Side-chain swaps in a nanobody against an Acb2/Tad1 hairpin domain-containing protein

The target was an Acb2/Tad1 hairpin domain-containing protein, or possibly one domain of it: MTIGQKRCGLRNREMEPMIVETTRKRIAEIIDGLEQQRGDKNTSPASGEKQRLISLAQTKLEEACMFAVKAMYTE

The starting binder was a nanobody, numbered here sequentially along its chain: QLQLVESGGGLVQAGGSMRLSCAASRNVDIEYMGWHRQAPGKQRELVAKIIDGKPYYADSVKGRFTISRDNTKNTVYLQMNSLKVEDTAVYYCAAILSFELVIYWGQGTQVTVSS

A model of the two together, with the target as the first chain:
Amino acid sequence: MTIGQKRCGLRNREMEPMIVETTRKRIAEIIDGLEQQRGDKNTSPASGEKQRLISLAQTKLEEACMFAVKAMYTE
Amino acid sequence: QLQLVESGGGLVQAGGSMRLSCAASRNVDIEYMGWHRQAPGKQRELVAKIIDGKPYYADSVKGRFTISRDNTKNTVYLQMNSLKVEDTAVYYCAAILSFELVIYWGQGTQVTVSS
């Protein structure tokens, strides 16, 4: 599993509605894309400020995923 | 307007096989395709789905049903083997398009399994 998939809770896909699963998948893909922007640790790492901004964005995306899923389950 | 068109349903004896097809009416980017079914008096339930090339099945059909997808034709198939009377239902194709968060449903096709 990718880091985005773990952080968005993509674990038991058979048990969730299509809309919920699709939402988790799309947010996970953005988190994974930001992870790639960190660069290669040994050869071409991103700057410290870029690393900080990526981490902040990933945290906010994880929080957004939680609220989006909560909304989909709320009547 | 996108339409999903199911075909392949009908009457079959228990133990038999049947193949369902579902085609999108336009060439559009579809992220998610799957099959649901609804027996009389029951809620619609997931049968099988394909996402990112990986199939998933309800426990009641695992090992008997196979979902596959032809991305070049925006078509999804459901091969149903070892059919049981309990598989009798209206089968619905479902899809989610890329960049939308809405389920498109087909009209449904009847599958009747006789003993």
């Amino acid at each position: 599993m990718t880091i985005g998939q773990k952080r968005c809770g993509l674990r038991n896909r058979e048990m969730e509605p299509m809309i919920v699963e699709t939402t988790r998948k799309r947010i996970a893909e953005i988190i994974d894309g930001l992870e790639q922007q960190r660069g290669d640790k040994n050869t071409s790492p991103a700057s410290g400020e870029k690393q900080r901004l990526i981490s902040l964005a990933q945290t906010k995306l994880e929080e957004a995923c939680m609220f989006a899923v909560k909304a989909m389950y709320t009547e | 307007q996108l339409q999903l068109v199911e075909s392949g349903g009908g009457l079959v004896q228990a133990g038999g096989s049947m193949r369902l097809s579902c085609a999108a009416s336009r060439n559009v980017d579809i992220e998610y395709m799957g099959w649901h079914r609804q027996a009389p008096g029951k809620q619609r339930e997931l049968v099988a789905k394909i996402i990112d090339g990986k199939p998933y099945y309800a426990d009641s059909v695992k090992g008997r049903f196979t979902i596959s997808r032809d991305n070049t034709k925006n078509t999804v198939y459901l091969q149903m083997n070892s059919l049981k009377v309990e598989d009798t239902a209206v089968y619905y194709c479902a899809a989610i398009l890329s960049f939308e968060l809405v389920i498109y449903w087909g009209q449904g096709t009847q599958v009747t399994v006789s003993s």

All binding outcomes were computed from predicted structures, and nothing was measured.

When Glu100 to Tyr and Ile103 to Val were applied to the binder's CDR3 loop, predicted binding stayed about flat. The starting design could not be placed reliably on the target. In the new model, the backbone of Tyr100 formed a hydrogen bond with target Arg26, and Val103 grazed target Ile19. A backbone bond needs no particular side chain and a glancing contact buries little surface, which may explain the lack of gain. Neither swap was kept.

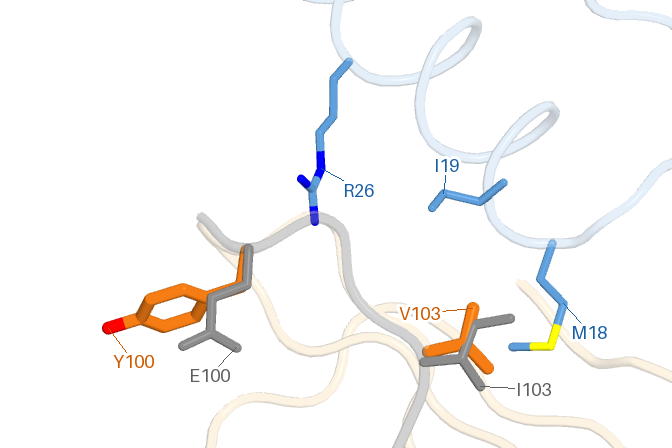
Glu100 to Tyr and Ile103 to Val, with old side chains in gray, new ones in orange, and target Met18, Ile19 and Arg26 in blue. Throughout, dashed lines are the polar contacts of just the one model drawn; only those that persist from model to model count as bonds in the text.

Together, Glu31 to Ser in CDR1 and Ile51 to Val in CDR2 pushed predicted binding downward. The pair removed a negative charge and shortened a hydrophobic side chain, but there was no dependable model of the complex to show which change mattered. The starting sequence remained the best design so far.

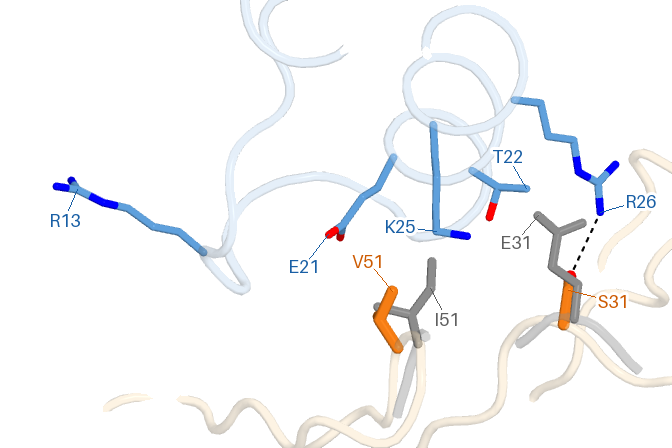
Glu31 to Ser and Ile51 to Val, with target Arg13, Glu21, Thr22, Lys25 and Arg26.

With the starting design as the baseline, Tyr32 to Pro in CDR1 left predicted affinity about level. Proline removes the aromatic ring and restricts the backbone, so the tyrosine seemed to contribute little at this stage. The binder's placement stayed uncertain, and the swap was set aside.

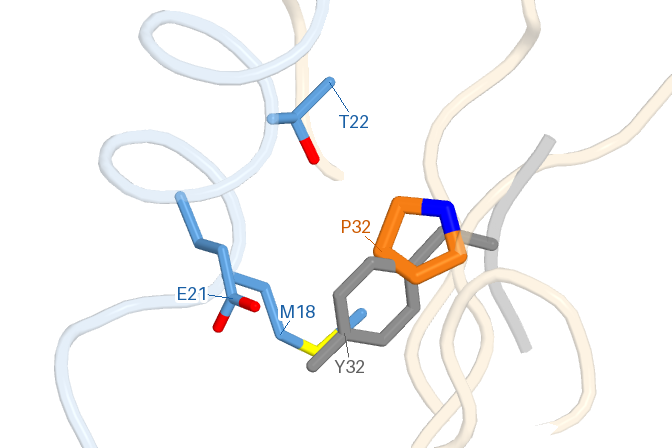
Tyr32 to Pro, with target Met18, Glu21 and Thr22.

With Glu31 to Ile introduced, the binder's computed affinity fell. No contacts could be assigned with confidence, but this swap came alone, so the loss belonged to position 31. Since a hydrocarbon had replaced a carboxylate, the result suggested that the negative charge was useful. Glu31 was retained.

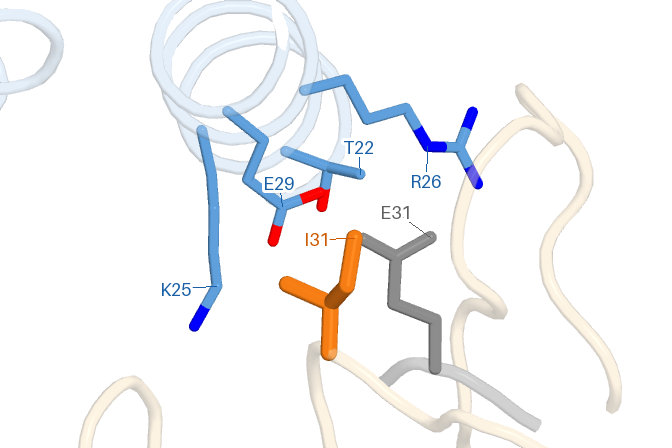
Glu31 to Ile, with target Thr22, Lys25, Arg26 and Glu29.

The binder bearing Tyr32 to Trp and, in CDR2, Tyr56 to Glu was predicted to engage the target about as tightly as the starting design. A larger ring at one site and an acid at the other still gave no well-defined binding mode, and neither swap was carried forward.

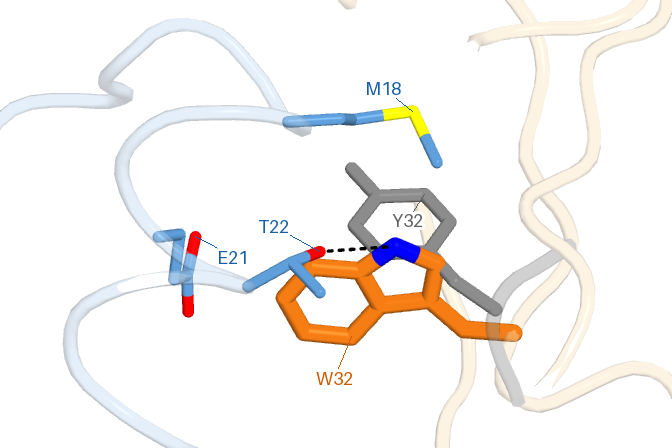
Tyr32 to Trp, with target Met18, Glu21 and Thr22.

When Phe99 to Tyr was applied in CDR3, modelled binding stayed essentially flat. The swap added only a hydroxyl to the ring, and the complex remained too uncertain to show whether that group found a partner. The starting design stood.

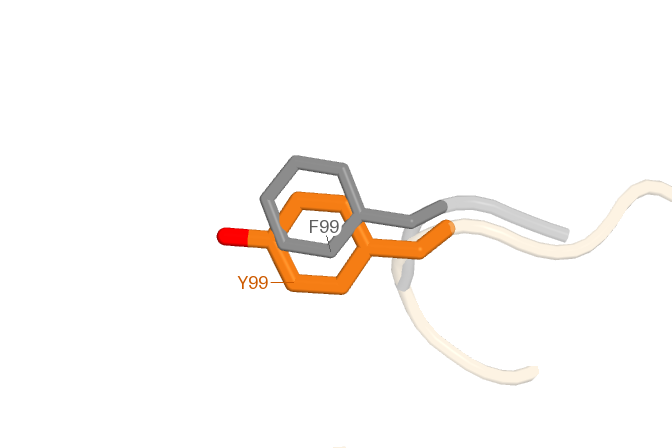
Phe99 to Tyr, with no target residue near enough to be drawn.

Phe99 to Leu combined with Leu101 to Tyr moved expected binding downward. In effect, an aromatic ring had shifted from one CDR3 position to another. Without a trustworthy arrangement of the two chains, contacts could not explain the loss, and both swaps were dropped.

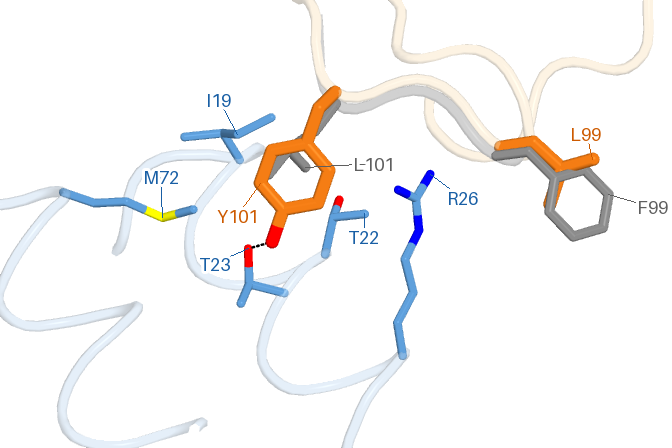
Phe99 to Leu and Leu101 to Tyr, with target Ile19, Thr22, Thr23, Arg26 and Met72.

Relative to the starting design, Ile96 to Val and Glu100 to Met lowered predicted affinity. One swap trimmed a hydrophobic side chain in CDR3, and the other removed a charge from the same loop. The binder again had no settled position on the target, so the cause remained open. Neither swap was kept.

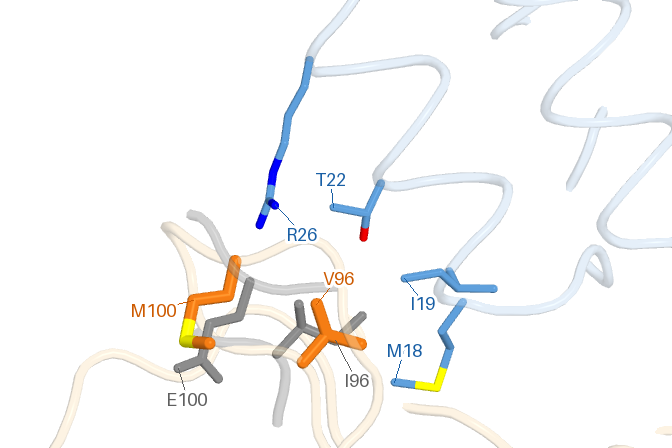
Ile96 to Val and Glu100 to Met, with target Met18, Ile19, Thr22 and Arg26.

With Ile51 to Leu introduced, predicted affinity rose. The binder now took up a credible position, with Leu51 resting against Lys25 on a target helix. Lysine carries its charge at the end of a hydrocarbon stem, which a nonpolar side chain can cover. Leucine is the same size as isoleucine but branches farther from the backbone than either isoleucine or the valine tried earlier, so the gain plausibly came from shape. This became the best design so far.

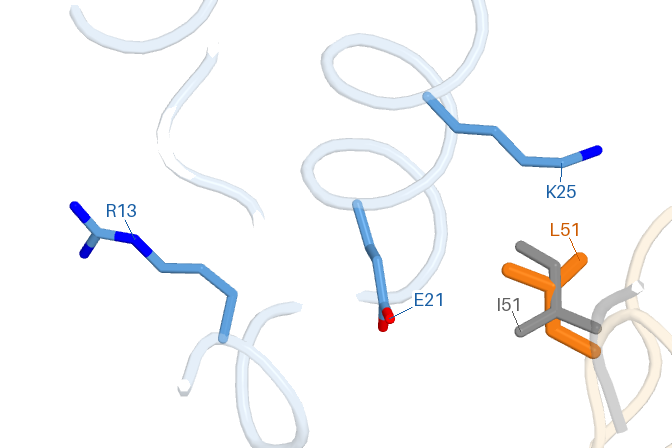
Ile51 to Leu, with target Arg13, Glu21 and Lys25.

The binder bearing Glu31 to Thr and Glu100 to Asp was predicted to engage the target far less tightly than the Leu51 design. Before the swaps, Glu31 formed salt bridges with target Lys25 and Arg26, despite the like charge of target Glu29 nearby, and the backbone of Glu100 hydrogen-bonded to that same arginine. Afterward, the binder could no longer be placed reliably. Losing the salt bridges was a likely cause, in keeping with the serine and isoleucine results at position 31, although Asp100 may have contributed. Both swaps were discarded.

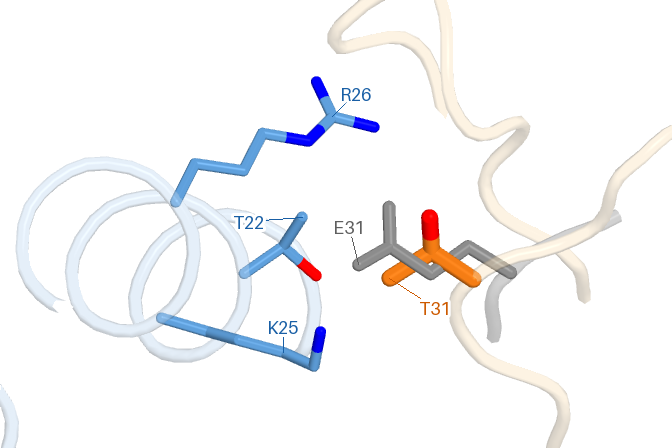
Glu31 to Thr, with target Thr22, Lys25 and Arg26.

When Tyr56 to Lys and Ala94 to Arg were applied to the Leu51 design, predicted binding went down sharply. Tyr56 had lain against target Glu14, and Ala94, at the base of CDR3, against target Met18. The altered binder had no convincing fit. A long, charged arginine would be hard to accommodate where a methyl group met a methionine, making it the more likely cause, but it was never tested alone. The pair was rejected.

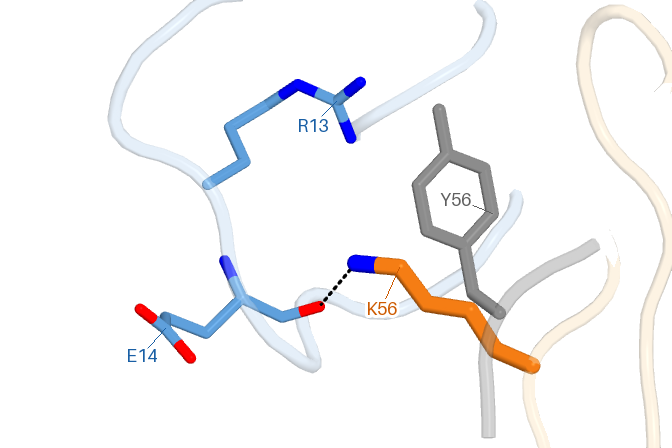
Tyr56 to Lys, with target Arg13 and Glu14.

On its own, Tyr56 to Arg pushed predicted binding upward. The tyrosine's packing against target Glu14 gave way to only a light contact between arginine and target Met15, and binder Lys49 lost its hydrogen bond to the backbone of target Glu14. New packing appeared elsewhere: binder Glu31 against target Lys25, framework Leu46 against target Met18, and binder Lys49 against target Met15. The benefit therefore seemed to come from a resettling of the wider interface more than from the arginine's own contacts. Arg56 joined Leu51 in the best design so far.

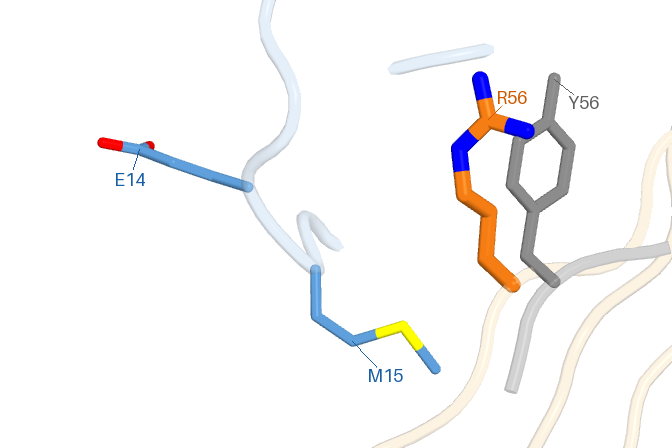
Tyr56 to Arg, with target Glu14 and Met15.

With that design as the baseline, Glu31 to Asp and Tyr32 to Ala kept computed affinity about the same. The shorter aspartate preserved the salt bridge to target Arg26 but lost both the bridge and the packing to target Lys25. Tyr32 had covered target Met18 and Glu21 and hydrogen-bonded to the latter, whereas alanine only brushed target Met18 and Thr22. Elsewhere, binder His36 gained packing with target Met18 and binder Asp52 with target Lys25, although Asp52 also neared the like charge of target Glu29 and binder Ile103 lost its packing with target Ile19. Gains and losses may have cancelled, and the swaps were not adopted.

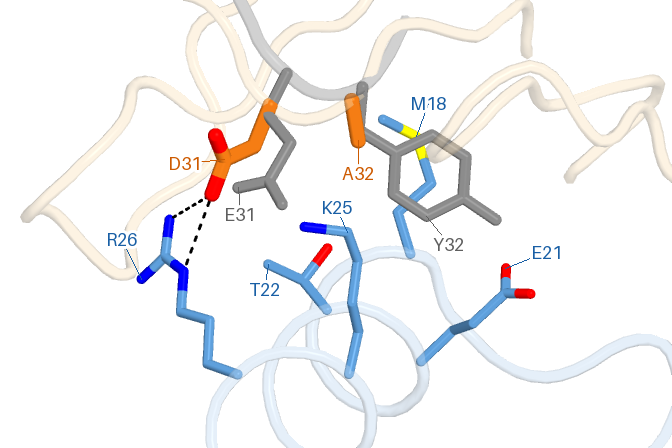
Glu31 to Asp and Tyr32 to Ala, with target Met18, Glu21, Thr22, Lys25 and Arg26.

With Tyr32 to Asn and Phe99 to Gly introduced, modelled affinity rose. Asn32 gave up the ring's packing against target Glu21 but kept the hydrogen bond to it, stayed against target Met18, and added a hydrogen bond to target Thr22. A compact amide can both donate and accept hydrogen bonds, which appeared to suit these polar neighbours on the helix. Position 99 only skimmed target Arg26 before and after, so glycine removed a little-used ring and may have relaxed the loop. Binder Lys49 also gained packing with target Glu21, while binder Asp52 approached the negative target Glu29 and binder Ile103 ceased to pack against target Ile19. The credit could not be divided, and both swaps entered the best design so far.

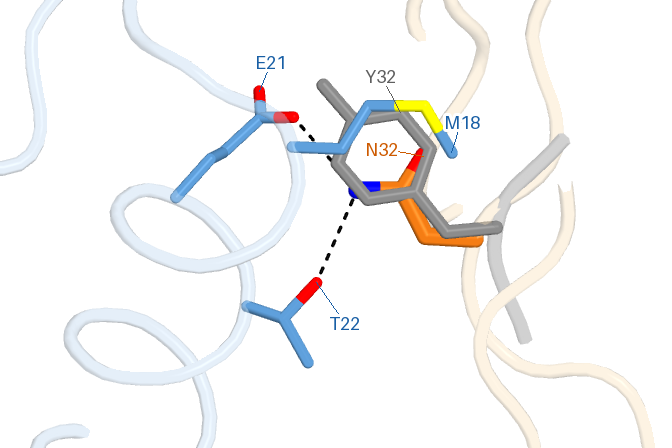
Tyr32 to Asn, with target Met18, Glu21 and Thr22.

The binder bearing Ser98 to Thr in CDR3 was expected to hold the target about as tightly as the best design so far. Both residues made only marginal contact with target Arg26, and the added methyl group apparently found nothing useful to cover. Ser98 stayed.

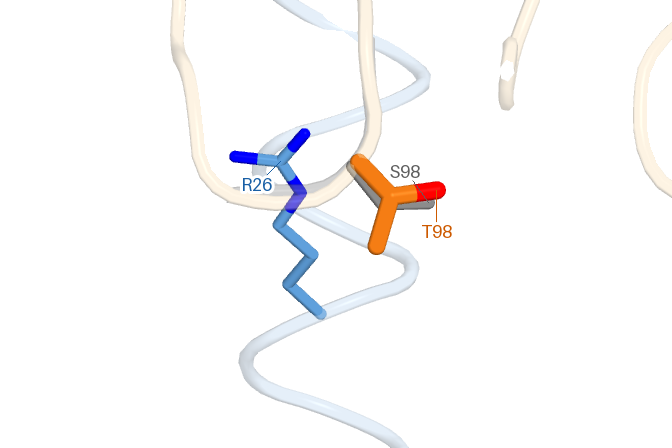
Ser98 to Thr, with target Arg26.

When Ser98 to Gln and Gly99 to Val were applied, predicted binding went down. Both positions remained at the fringe of target Arg26, so the contacts did not explain the decline. One possibility was that valine, branched next to the backbone, disfavored a loop shape open to glycine, though the glutamine could also have been responsible. Neither was kept.

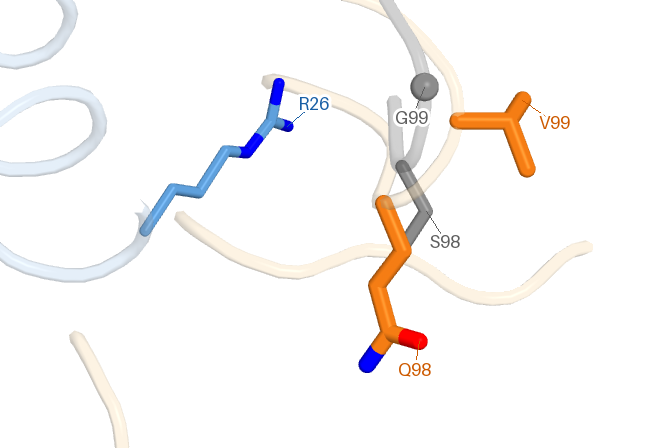
Ser98 to Gln and Gly99 to Val, with target Arg26.

Leu101 to Val pushed computed binding downward. Leucine had nestled against target Ile19, Thr22 and Met72, a largely nonpolar patch, whereas valine made only faint contact with target Ile19 and Arg26. Shorter by one carbon, it probably could not reach far enough to cover the patch, and new packing between binder Glu31 and target Thr22 did not make up the difference. Leu101 was retained.

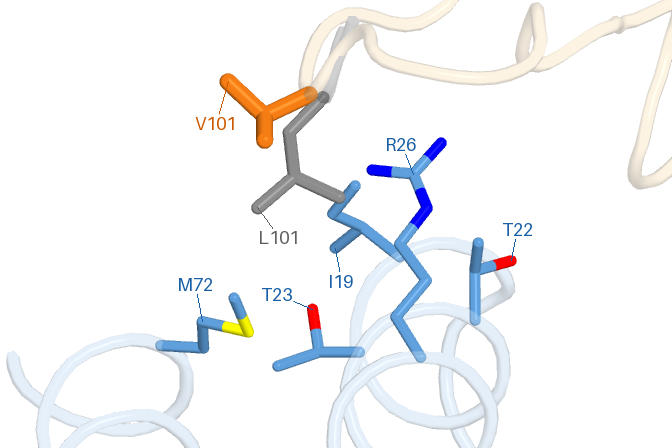
Leu101 to Val, with target Ile19, Thr22, Thr23, Arg26 and Met72.

The best design overall carried Tyr32 to Asn, Ile51 to Leu, Tyr56 to Arg and Phe99 to Gly. It was predicted to bind far better than the starting design, and its interface was modelled with moderate confidence.

Its sequence was: QLQLVESGGGLVQAGGSMRLSCAASRNVDIENMGWHRQAPGKQRELVAKILDGKPRYADSVKGRFTISRDNTKNTVYLQMNSLKVEDTAVYYCAAILSGELVIYWGQGTQVTVSS

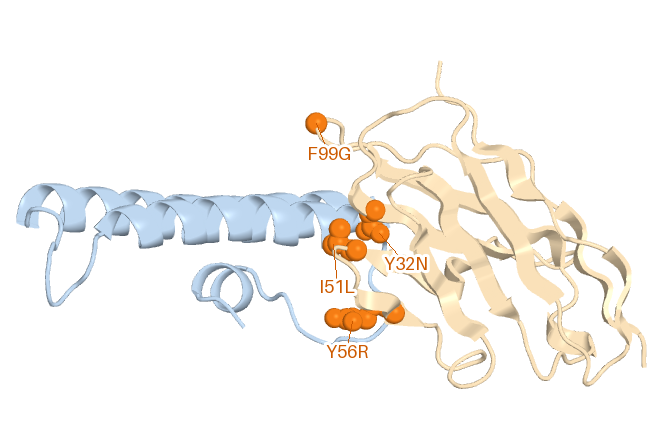
The whole final complex, with the target in pale blue, the binder in pale orange, and side chains that differ from the start as orange spheres.

The predictions favored a binder that matched both the nonpolar and the charged parts of the target's helical surface from Met18 to Arg26. On the nonpolar side, binder Leu46, Ala94 and Ile96 gathered around target Met18, while Ile96 and Leu101 covered target Ile19 and Thr22, with Leu101 also reaching target Met72. These positions appeared to need hydrophobic side chains of fitting size. Shortening Leu101 was unfavorable by itself, and designs containing Val96, Tyr101 or Arg94 also fared worse, although each carried a second swap.

On the polar side, the models favored an acid at binder position 31, facing target Lys25 and Arg26, and every design that removed this charge lost predicted affinity. Salt bridges from binder Lys49 to target Glu21 and from binder Asp52 to target Lys25 extended the charge pairing, though target Glu29 remained close to both binder acids. Leucine was preferred at position 51, against target Glu21 and Lys25, and arginine at position 56, which lay against target Asn12 in the final model. Asn32, hydrogen-bonded to target Glu21 and Thr22, was favored in combination with Gly99. CDR3 held target Arg26 through the backbones of Leu97 and Glu100, and the predictions gave no reward for added bulk at positions 98 and 99 between them.